# Reading an antibody interface on a VOC domain protein

The target is a VOC domain-containing protein from an unclassified member of the Gemmatimonadota, and the sequence shown may be one domain of it.

Target: MITQLGNVTVVVRDLDKALKFYRDTLGLRLAFYDKENDWLCFDTGPCALSLTVPWNKRAKKLVGVRTGVSFSVVDVKATYQRLKKKKVKFHLAPRKERWGGRVANFEDPDGNQFFLLQMPSDFRK

The starting design is an antibody Fv. Each chain is numbered sequentially from its own first residue; H: and L: mark the binder's heavy and light chains, and residues without a prefix belong to the target.

Starting design: VH: QVQLQQSGAELVKPGASVKLSCKASGYTFTSFHMNWVRQRPEQGLEWIGWIYPKFGFIQYNEKFKGKATLTTDTSSSTAYMQLSRLTSEDSAVYFCARDSLQQVLAYWGQGTLVTVSA VL: DIVMTQSPATLSVTPGDRVSLSCRASQSVRNYLHWYQQKSHESPRLLIKYATTLESGIPSRFSGSGSGSDFTLSINSVEPEDVGVYYCQNTYTTRATFGAGTKLELK

Co-folded model of the target and the binder:
Amino acid sequence: MITQLGNVTVVVRDLDKALKFYRDTLGLRLAFYDKENDWLCFDTGPCALSLTVPWNKRAKKLVGVRTGVSFSVVDVKATYQRLKKKKVKFHLAPRKERWGGRVANFEDPDGNQFFLLQMPSDFRK
Amino acid sequence: QVQLQQSGAELVKPGASVKLSCKASGYTFTSFHMNWVRQRPEQGLEWIGWIYPKFGFIQYNEKFKGKATLTTDTSSSTAYMQLSRLTSEDSAVYFCARDSLQQVLAYWGQGTLVTVSA
Amino acid sequence: DIVMTQSPATLSVTPGDRVSLSCRASQSVRNYLHWYQQKSHESPRLLIKYATTLESGIPSRFSGSGSGSDFTLSINSVEPEDVGVYYCQNTYTTRATFGAGTKLELK
């Protein structure tokens, strides 16, 4: 029986270089780095975020994609400005969506894209 | 204020097992690594392993695989380390230590002395 | 695992001396290198994190330098209370490793 979404995996070119971005720049908490098996895992809440490297030639196409992953934030404008100061590349600056949420879009050093998502305050009740 | 309170000194015979405890307070117990460190008399610090309770991850120093077993009880915010098949070489002070956000061991327990004697 | 090598093993000093303690990693750990002090009969205490950042409450006579695989802890004017053992530790991965320590003692 499926119980929950356990983790989402993003493919990067090099785990050591990616770790600098996700741990130091984004501030994600590293929970486990298994260098022997080419993966690492961040504690991002109930669902973890994992990184790995391509395991074959076809898997190289998974690098630099729109991952569909959203990181929830309390204040997307403040987060955007903080990450811009750290030279993070944004494809979309913060904007309000029709349903009331605010989003921004950024990429990691390999071009993998993520959203920052701020839910409307009354929606989170 | 993070506090780590370790169980009291243990005097045990060779071949026995002992279970040490480390009760944590002042933080979200499941969202940090709880590390264990051994210090034998007049020796340096040896990292034994850690447990990350939220995901059930455990990582051991290979030297201690089979010797140490790490567990937690999240309802009591307590980490445990069982040491098995004790010998005189296991006589040491054992510390628990919680990492900071970036895996730096910023918070240490007071240590538990384990003495193994025939 | 990354091996951390500390030197010297023992350093005998006179109060007021400027001293430097060395830590070398077997491969680059960038700045994920931390320094701890352990006084007799005490738990270790964090002094410096990320090679150069002084932990809150630590006297300014302590400083750290280096990156990659070569690191130095400096005490610009040793005080008698600085007697103890100093350990470096890497956290480049989740497998922590300590150096063997440098004992600082008074002449």

Every structure and every outcome below is computed by a structural model, not measured, so read each effect as likely but unverified.

## The third light loop and the edge of CDR-H1

What's the likely effect of H:S31R/L:T94W?

Result: Likely a large loss in binding, so the starting design remains the running best. In that design, L:T94 in CDR-L3 rests against L30 and F32, and its side chain hydrogen-bonds to the backbone of Y33. H:S31 in CDR-H1 only grazes R29 and D43. The model finds no reliable placement for the variant, so its new contacts are unknown. Tryptophan is far bulkier than threonine and may not fit where L:T94 sits, but the two mutations can't be separated here.

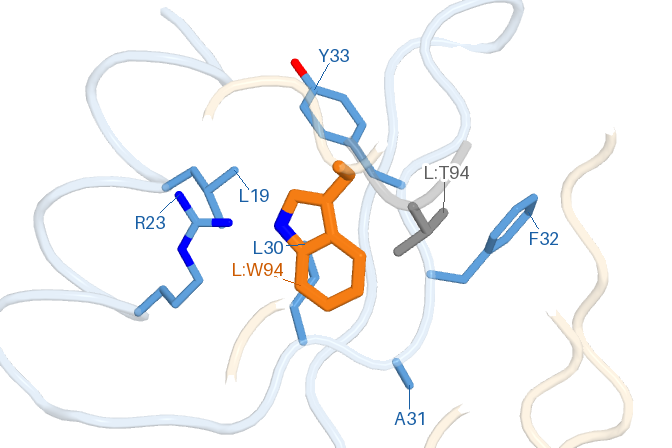
Close-up of L:T94W, with the old side chain in gray, the new one in orange and target residues L19, R23, L30, A31, F32 and Y33 in blue. Each close-up shows one of several predicted models, with close polar atoms joined by dashes; a bond that most other predictions lack is treated as absent in the text.

If H:S31D were adopted, would it be worth keeping for binding purposes?

Result: No, predicted binding declines sharply with it, and the running best is unchanged. This is a single mutation, so the loss belongs to it. The serine has only slight contact with R29 and D43, and the aspartate's own position is not predicted with confidence. A negative charge near D43 could be repelled, though R29 is also close and would attract it. The contacts don't explain why the drop is so large.

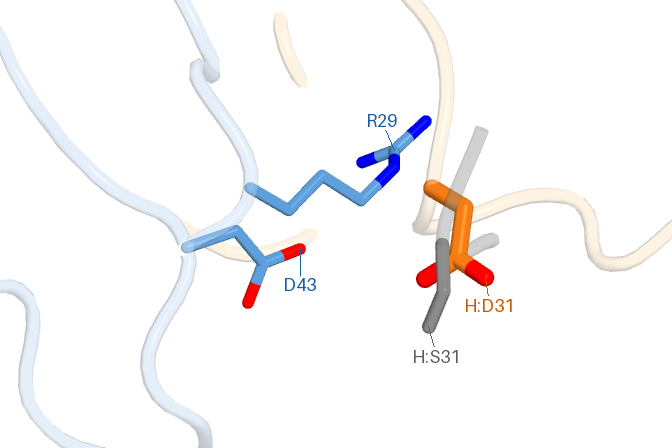
Close-up of H:S31D with target residues R29 and D43.

Is this binder a worse binder after L:Y92W/L:T93V than the running best is?

Result: Yes, it is predicted to bind worse, and the running best stays. L:Y92 contributes through its backbone, which hydrogen-bonds to R23, while L:T93 sits against Y33. Neither replacement can be placed dependably. The larger tryptophan may disturb the loop that presents that backbone, but the valine changes at the same time and could share the blame.

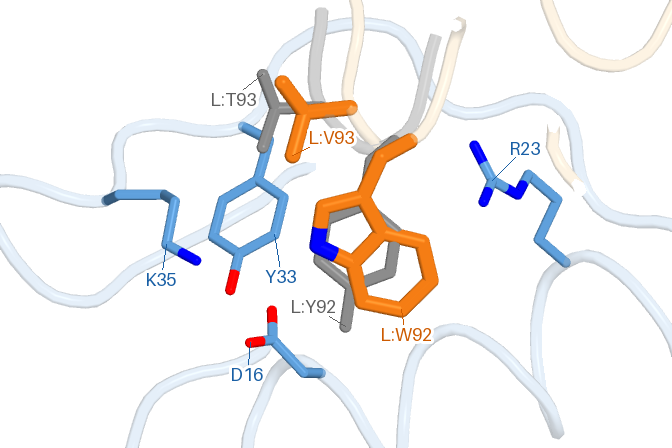
Close-up of L:Y92W and L:T93V with target residues D16, R23, Y33 and K35.

## CDR-L1 and the lysine of CDR-H2

Can I order L:Y32W without worrying about losing binding?

Result: No, predicted binding likely drops a long way, and the running best is kept. L:Y32 in CDR-L1 lies against R23 and D24 and hydrogen-bonds to D24. Tryptophan keeps an aromatic ring but lacks tyrosine's hydroxyl, so the likely cost is that polar contact. The variant's real arrangement is uncertain, so this remains an inference.

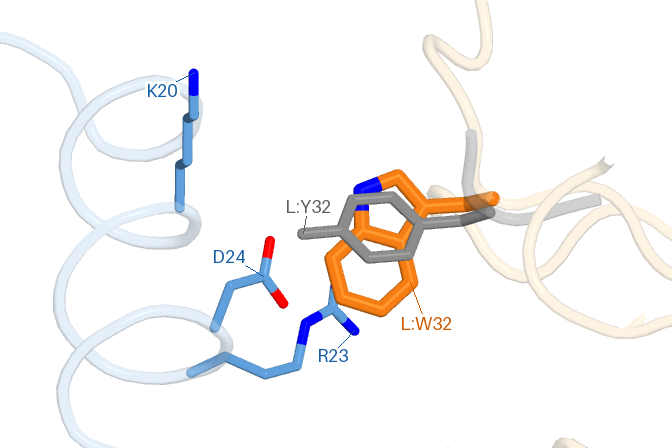
Close-up of L:Y32W, laid onto the earlier design's pose, with target residues K20, R23 and D24.

Would ordering H:K54R/L:T94G give me a better binder than I have now?

Result: No, a worse binder is predicted, and the running best does not move. H:K54 in CDR-H2 forms a salt bridge with D43 and hydrogen-bonds to the backbone of G45. Arginine keeps the positive charge. Glycine at L:94, however, has no side chain with which to touch L30 and F32 or reach the backbone of Y33. That is a plausible source of the loss, though the pair is only tested together and its pose is unclear.

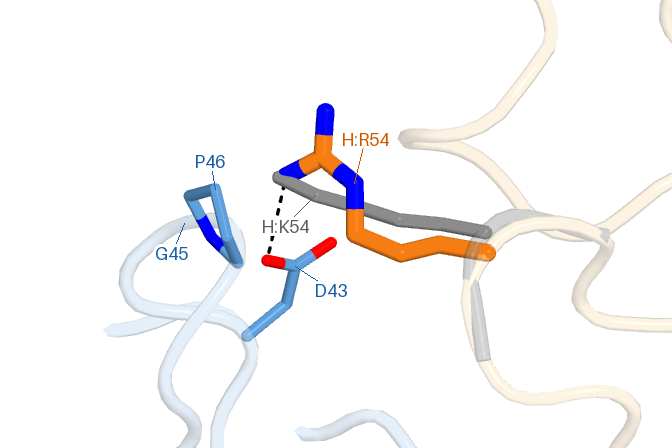
Close-up of H:K54R with target residues D43, G45 and P46.

## The heavy-chain face over A31, F32 and D43

Assess whether the H:H33E/H:W50Y/H:Y52M/L:T94M variant is likely to gain or lose affinity for the target.

Result: Likely to lose affinity, by a large predicted margin, so the running best holds. Before the change, H:H33 touches A31 and hydrogen-bonds to its backbone, and H:W50 rests on F32. H:Y52 spans R29, A31 and D43, with a hydrogen bond to D43, while L:T94 holds the backbone of Y33. Methionine has no hydroxyl, so two of these hydrogen bonds are probably given up at once. With four mutations and no trustworthy pose, no single one can be blamed.

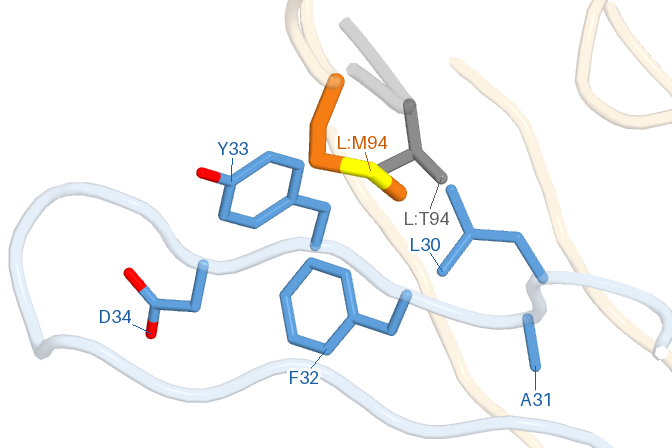
Close-up of L:T94M, laid onto the earlier design's pose, with target residues L30, A31, F32, Y33 and D34.

What's the likely effect of H:S31T/H:W50Y/H:Y52N/L:Y92D?

Result: Likely a large loss in binding, and the running best is still the starting design. The set again alters H:W50, which covers F32, and H:Y52, which reaches R29, A31 and D43. It also changes the lightly engaged H:S31 and L:Y92, whose backbone bonds to R23. Asparagine is smaller than tyrosine and has no ring, so it probably covers less of the target at position 52. The model settles on no clear pose, and the four effects stay tangled.

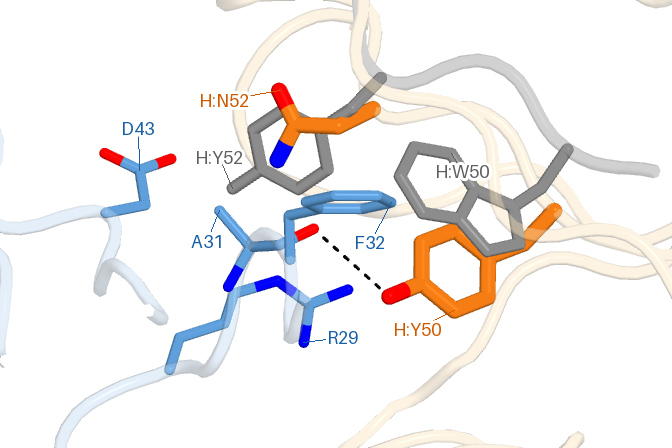
Close-up of H:Y52N and H:W50Y with target residues R29, A31, F32 and D43.

## Heavy position 57, facing F32

If H:F57L were adopted, would it be worth keeping for binding purposes?

Result: Yes, predicted binding improves with it, and this design becomes the running best. H:F57 in CDR-H2 touches A31, F32, W39 and C41; H:L57 keeps only F32. Elsewhere, H:Y52 loses its contact with A31, and the backbone of H:S100 loses its hydrogen bond to R29. Leucine is still hydrophobic, which suits F32, but a shorter list of contacts doesn't explain a gain. The credit is clear, since this is the only mutation; the cause is not.

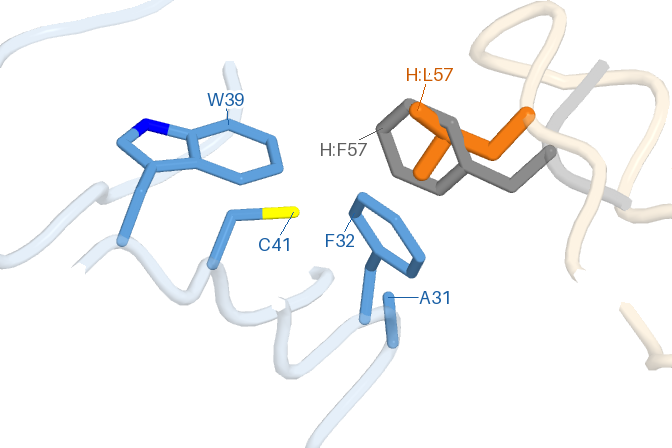
Close-up of H:F57L with target residues A31, F32, W39 and C41.

Is this binder a worse binder after H:L57G/H:I58Y than the running best is?

Result: Yes, it is predicted to bind much worse, and the running best keeps H:L57. That leucine sits against F32, while its neighbor H:I58 makes only glancing contact with the same residue. Glycine removes the hydrophobic side chain at 57 altogether, which likely hurts. H:I58Y changes alongside it and the resulting pose is unresolved, so the split between them is unknown.

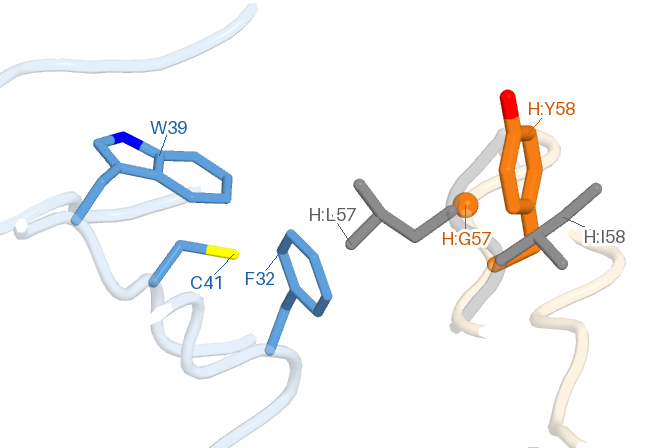
Close-up of H:L57G and H:I58Y, laid onto the earlier design's pose, with target residues F32, W39 and C41.

## Light position 93 and its surroundings

Can I order H:S31D/H:F32Y/H:L101I/L:T93R without worrying about losing binding?

Result: Yes, predicted binding should improve, and all four mutations carry forward in the new running best. L:T93 touches only Y33. L:R93 keeps that contact and adds a salt bridge with D16, although it also sits near the like-charged K35. The backbone of H:D31 keeps the hydrogen bond to R29 that H:S31 makes in the previous running best, but its acid lies close to D43. H:Y32 still covers R29, and H:I101 touches R29 less than the leucine does. H:Y52 and H:F55 both gain contact with A31, while H:K54 loses its bond to the backbone of G45. The opposite charges of L:R93 and D16 are a reasonable source of the gain, but the set is not dissected.

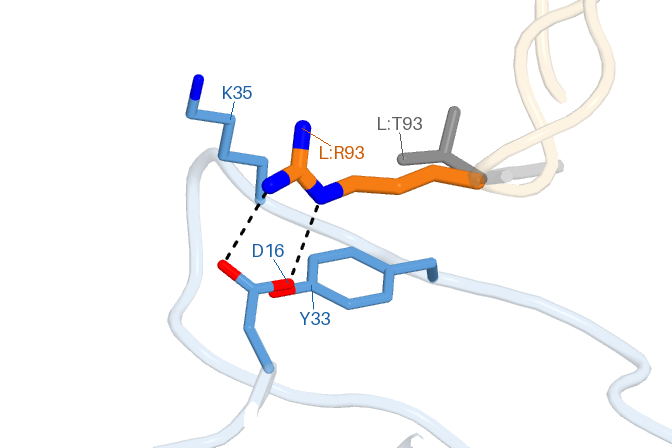
Close-up of L:T93R with target residues D16, Y33 and K35.

Would ordering H:Y32F/H:K54R/L:Y32D/L:R93V give me a better binder than I have now?

Result: No, a much worse binder is predicted, and the running best remains. Here H:Y32 covers R29, H:K54 pairs with D43, L:Y32 hydrogen-bonds to R23 and D24, and L:R93 pairs with D16. Valine is uncharged and nonpolar, so it cannot replace that last salt bridge, a likely part of the loss. The other three mutations may matter as much, and the variant's pose is not dependable.

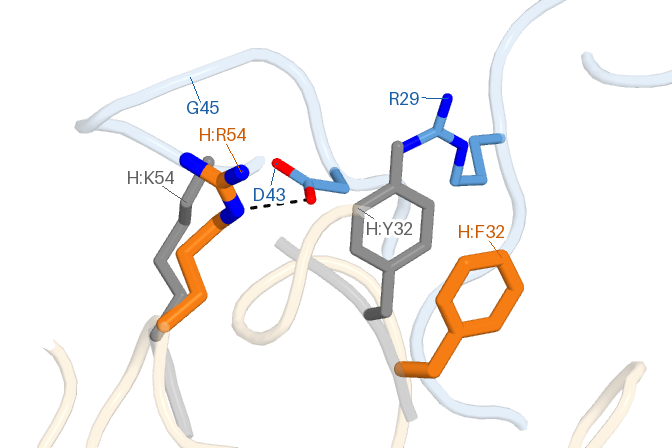
Close-up of H:K54R and H:Y32F with target residues R29, D43 and G45.

Assess whether the H:Y32F/L:R93Y variant is likely to gain or lose affinity for the target.

Result: Likely to lose affinity, and by a wide predicted margin, so the running best is untouched. H:Y32F restores the starting residue beside R29. L:R93Y gives up the positive charge that pairs with D16, though tyrosine can still hydrogen-bond. With no clear pose for the pair, the contacts don't show which mutation does the damage or why it is so great.

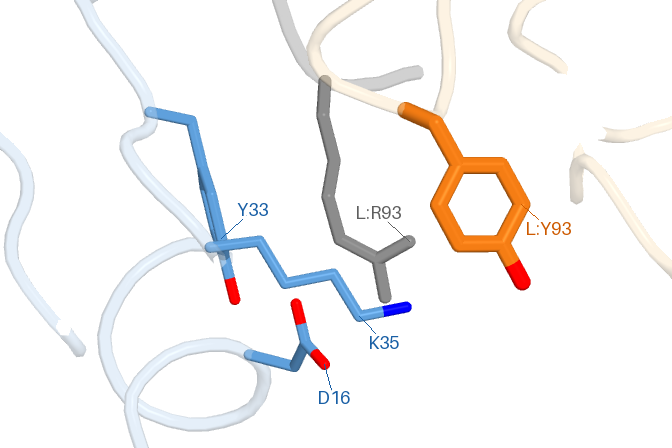
Close-up of L:R93Y, laid onto the earlier design's pose, with target residues D16, Y33 and K35.

What's the likely effect of L:Y92W?

Result: Likely a large loss in binding, and the running best keeps its tyrosine. Now the mutation stands alone, so the predicted loss is its own. The known contact at L:92 is the backbone hydrogen bond to R23, which tryptophan does not remove by its chemistry. Its greater bulk may instead disturb the loop, though the model offers no firm pose to confirm that.

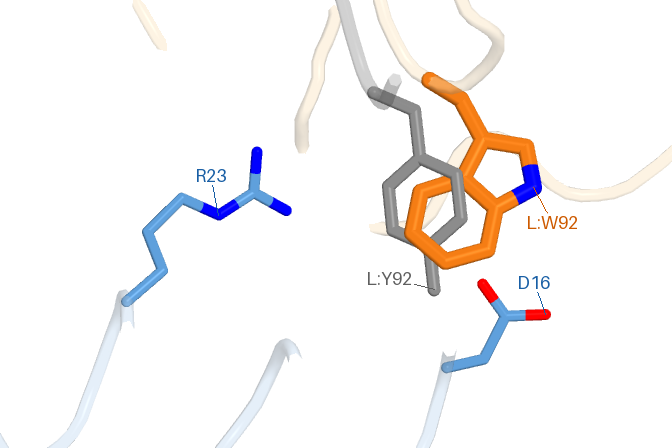
Close-up of L:Y92W, laid onto the earlier design's pose, with target residues D16 and R23.

## Across the F32 patch and the R23/D24 corner

If H:L57W/H:Q59F/L:R30Y/L:Y32L were adopted, would it be worth keeping for binding purposes?

Result: No, predicted binding declines heavily with it, and the running best stands. H:L57 and H:Q59 both touch F32, and the side chain of H:Q59 also hydrogen-bonds to the backbone of Y33. L:R30 forms a salt bridge with D24 while sitting near the like-charged R23, and L:Y32 hydrogen-bonds to both. Phenylalanine and leucine cannot make the side-chain hydrogen bonds of H:Q59 and L:Y32, which probably contributes. The new pose is unsettled and the four mutations are not separated.

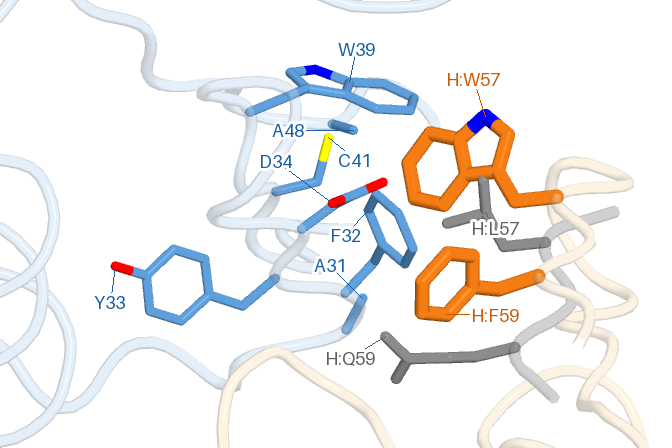
Close-up of H:L57W and H:Q59F with target residues A31, F32, Y33, D34, W39, C41 and A48.

Is this binder a worse binder after L:R30S/L:R93Y than the running best is?

Result: No, it is predicted to bind better, and both mutations join the running best. L:Y93 hydrogen-bonds to D16, keeps Y33 and adds L19, while the arginine's closeness to K35 disappears. L:S30 has no steady contact, so the salt bridge with D24 goes, along with the crowding of like charge near R23. On the heavy chain, H:D31 is no longer close to D43, H:Y32 loses R29 and H:F55 loses A31. Relief from like-charge repulsion may help, but neither mutation is isolated. L:R93Y also appears in the losing pair with H:Y32F, so its value may depend on its partners.

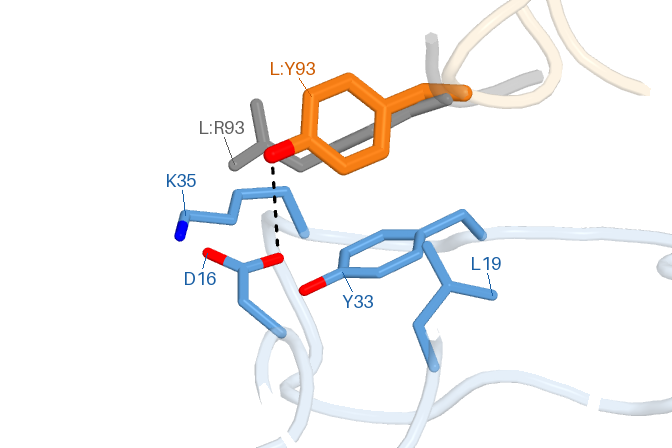
Close-up of L:R93Y with target residues D16, L19, Y33 and K35.

Can I order H:L57F/L:Y32K without worrying about losing binding?

Result: No, predicted binding likely drops, and the running best keeps H:L57 and L:Y32. H:F57 holds F32 and W39 and adds C41. L:K32 forms a salt bridge with D24 but replaces tyrosine's hydrogen bonds to R23 and D24, and puts a positive charge beside R23. Other contacts appear: H:Q102 bonds to the backbone of L28, L:Y93 touches D16, and H:D31 returns close to D43. Repulsion between L:K32 and R23 is a plausible cost, though the pair leaves its share open.

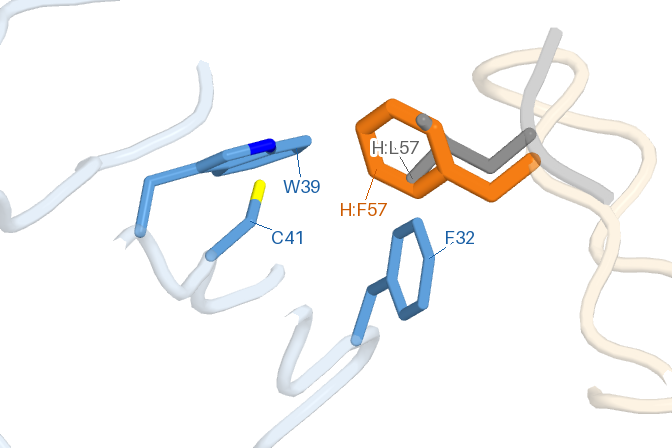
Close-up of H:L57F with target residues F32, W39 and C41.

## The finished interface

The overall best is the design that gained L:R30S/L:R93Y. It also carries H:S31D, H:F32Y, H:F57L, H:L101I, and is predicted to bind far better than the start, with a confidently modelled interface.

Final design: VH: QVQLQQSGAELVKPGASVKLSCKASGYTFTDYHMNWVRQRPEQGLEWIGWIYPKFGLIQYNEKFKGKATLTTDTSSSTAYMQLSRLTSEDSAVYFCARDSIQQVLAYWGQGTLVTVSA VL: DIVMTQSPATLSVTPGDRVSLSCRASQSVSNYLHWYQQKSHESPRLLIKYATTLESGIPSRFSGSGSGSDFTLSINSVEPEDVGVYYCQNTYYTRATFGAGTKLELK

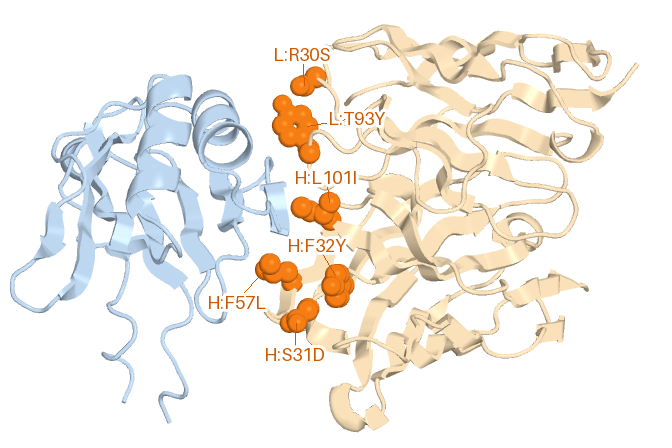
The whole final complex, with the target in pale blue, the binder in pale orange and the side chains that differ from the start as orange spheres.

## What this target wants from a binder

The predictions favor a hydrophobic center over F32, framed by polar and charged contacts. At H:57, leucine outranks phenylalanine when tested alone; glycine, tryptophan and a return to phenylalanine all appear in losing sets. Around it, keep H:W50 against F32, H:Q59 on F32 and the backbone of Y33, H:H33 on A31, and H:Y52 near A31 and D43. Their replacements fail only in groups, so the case for each is suggestive.

Near D43, a positive side chain suits H:54. Lysine is retained throughout, and arginine is never tested alone. H:D99 offers the matching negative charge to R29. H:S31D loses alone in the starting design yet belongs to a later winning set, so treat it as dependent on context.

On the light chain, the clearest advice is to keep tyrosine at L:32 and L:92, because tryptophan alone brings a large predicted loss at either. L:32 favors a side chain that can hydrogen-bond to R23 and D24, and extra positive charge beside R23 is a risk. L:93 favors a side chain that reaches D16: arginine and tyrosine both appear in winning sets, valine only in losing ones. L:94 favors a small side chain with a hydroxyl, as threonine has, though its alternatives were never isolated.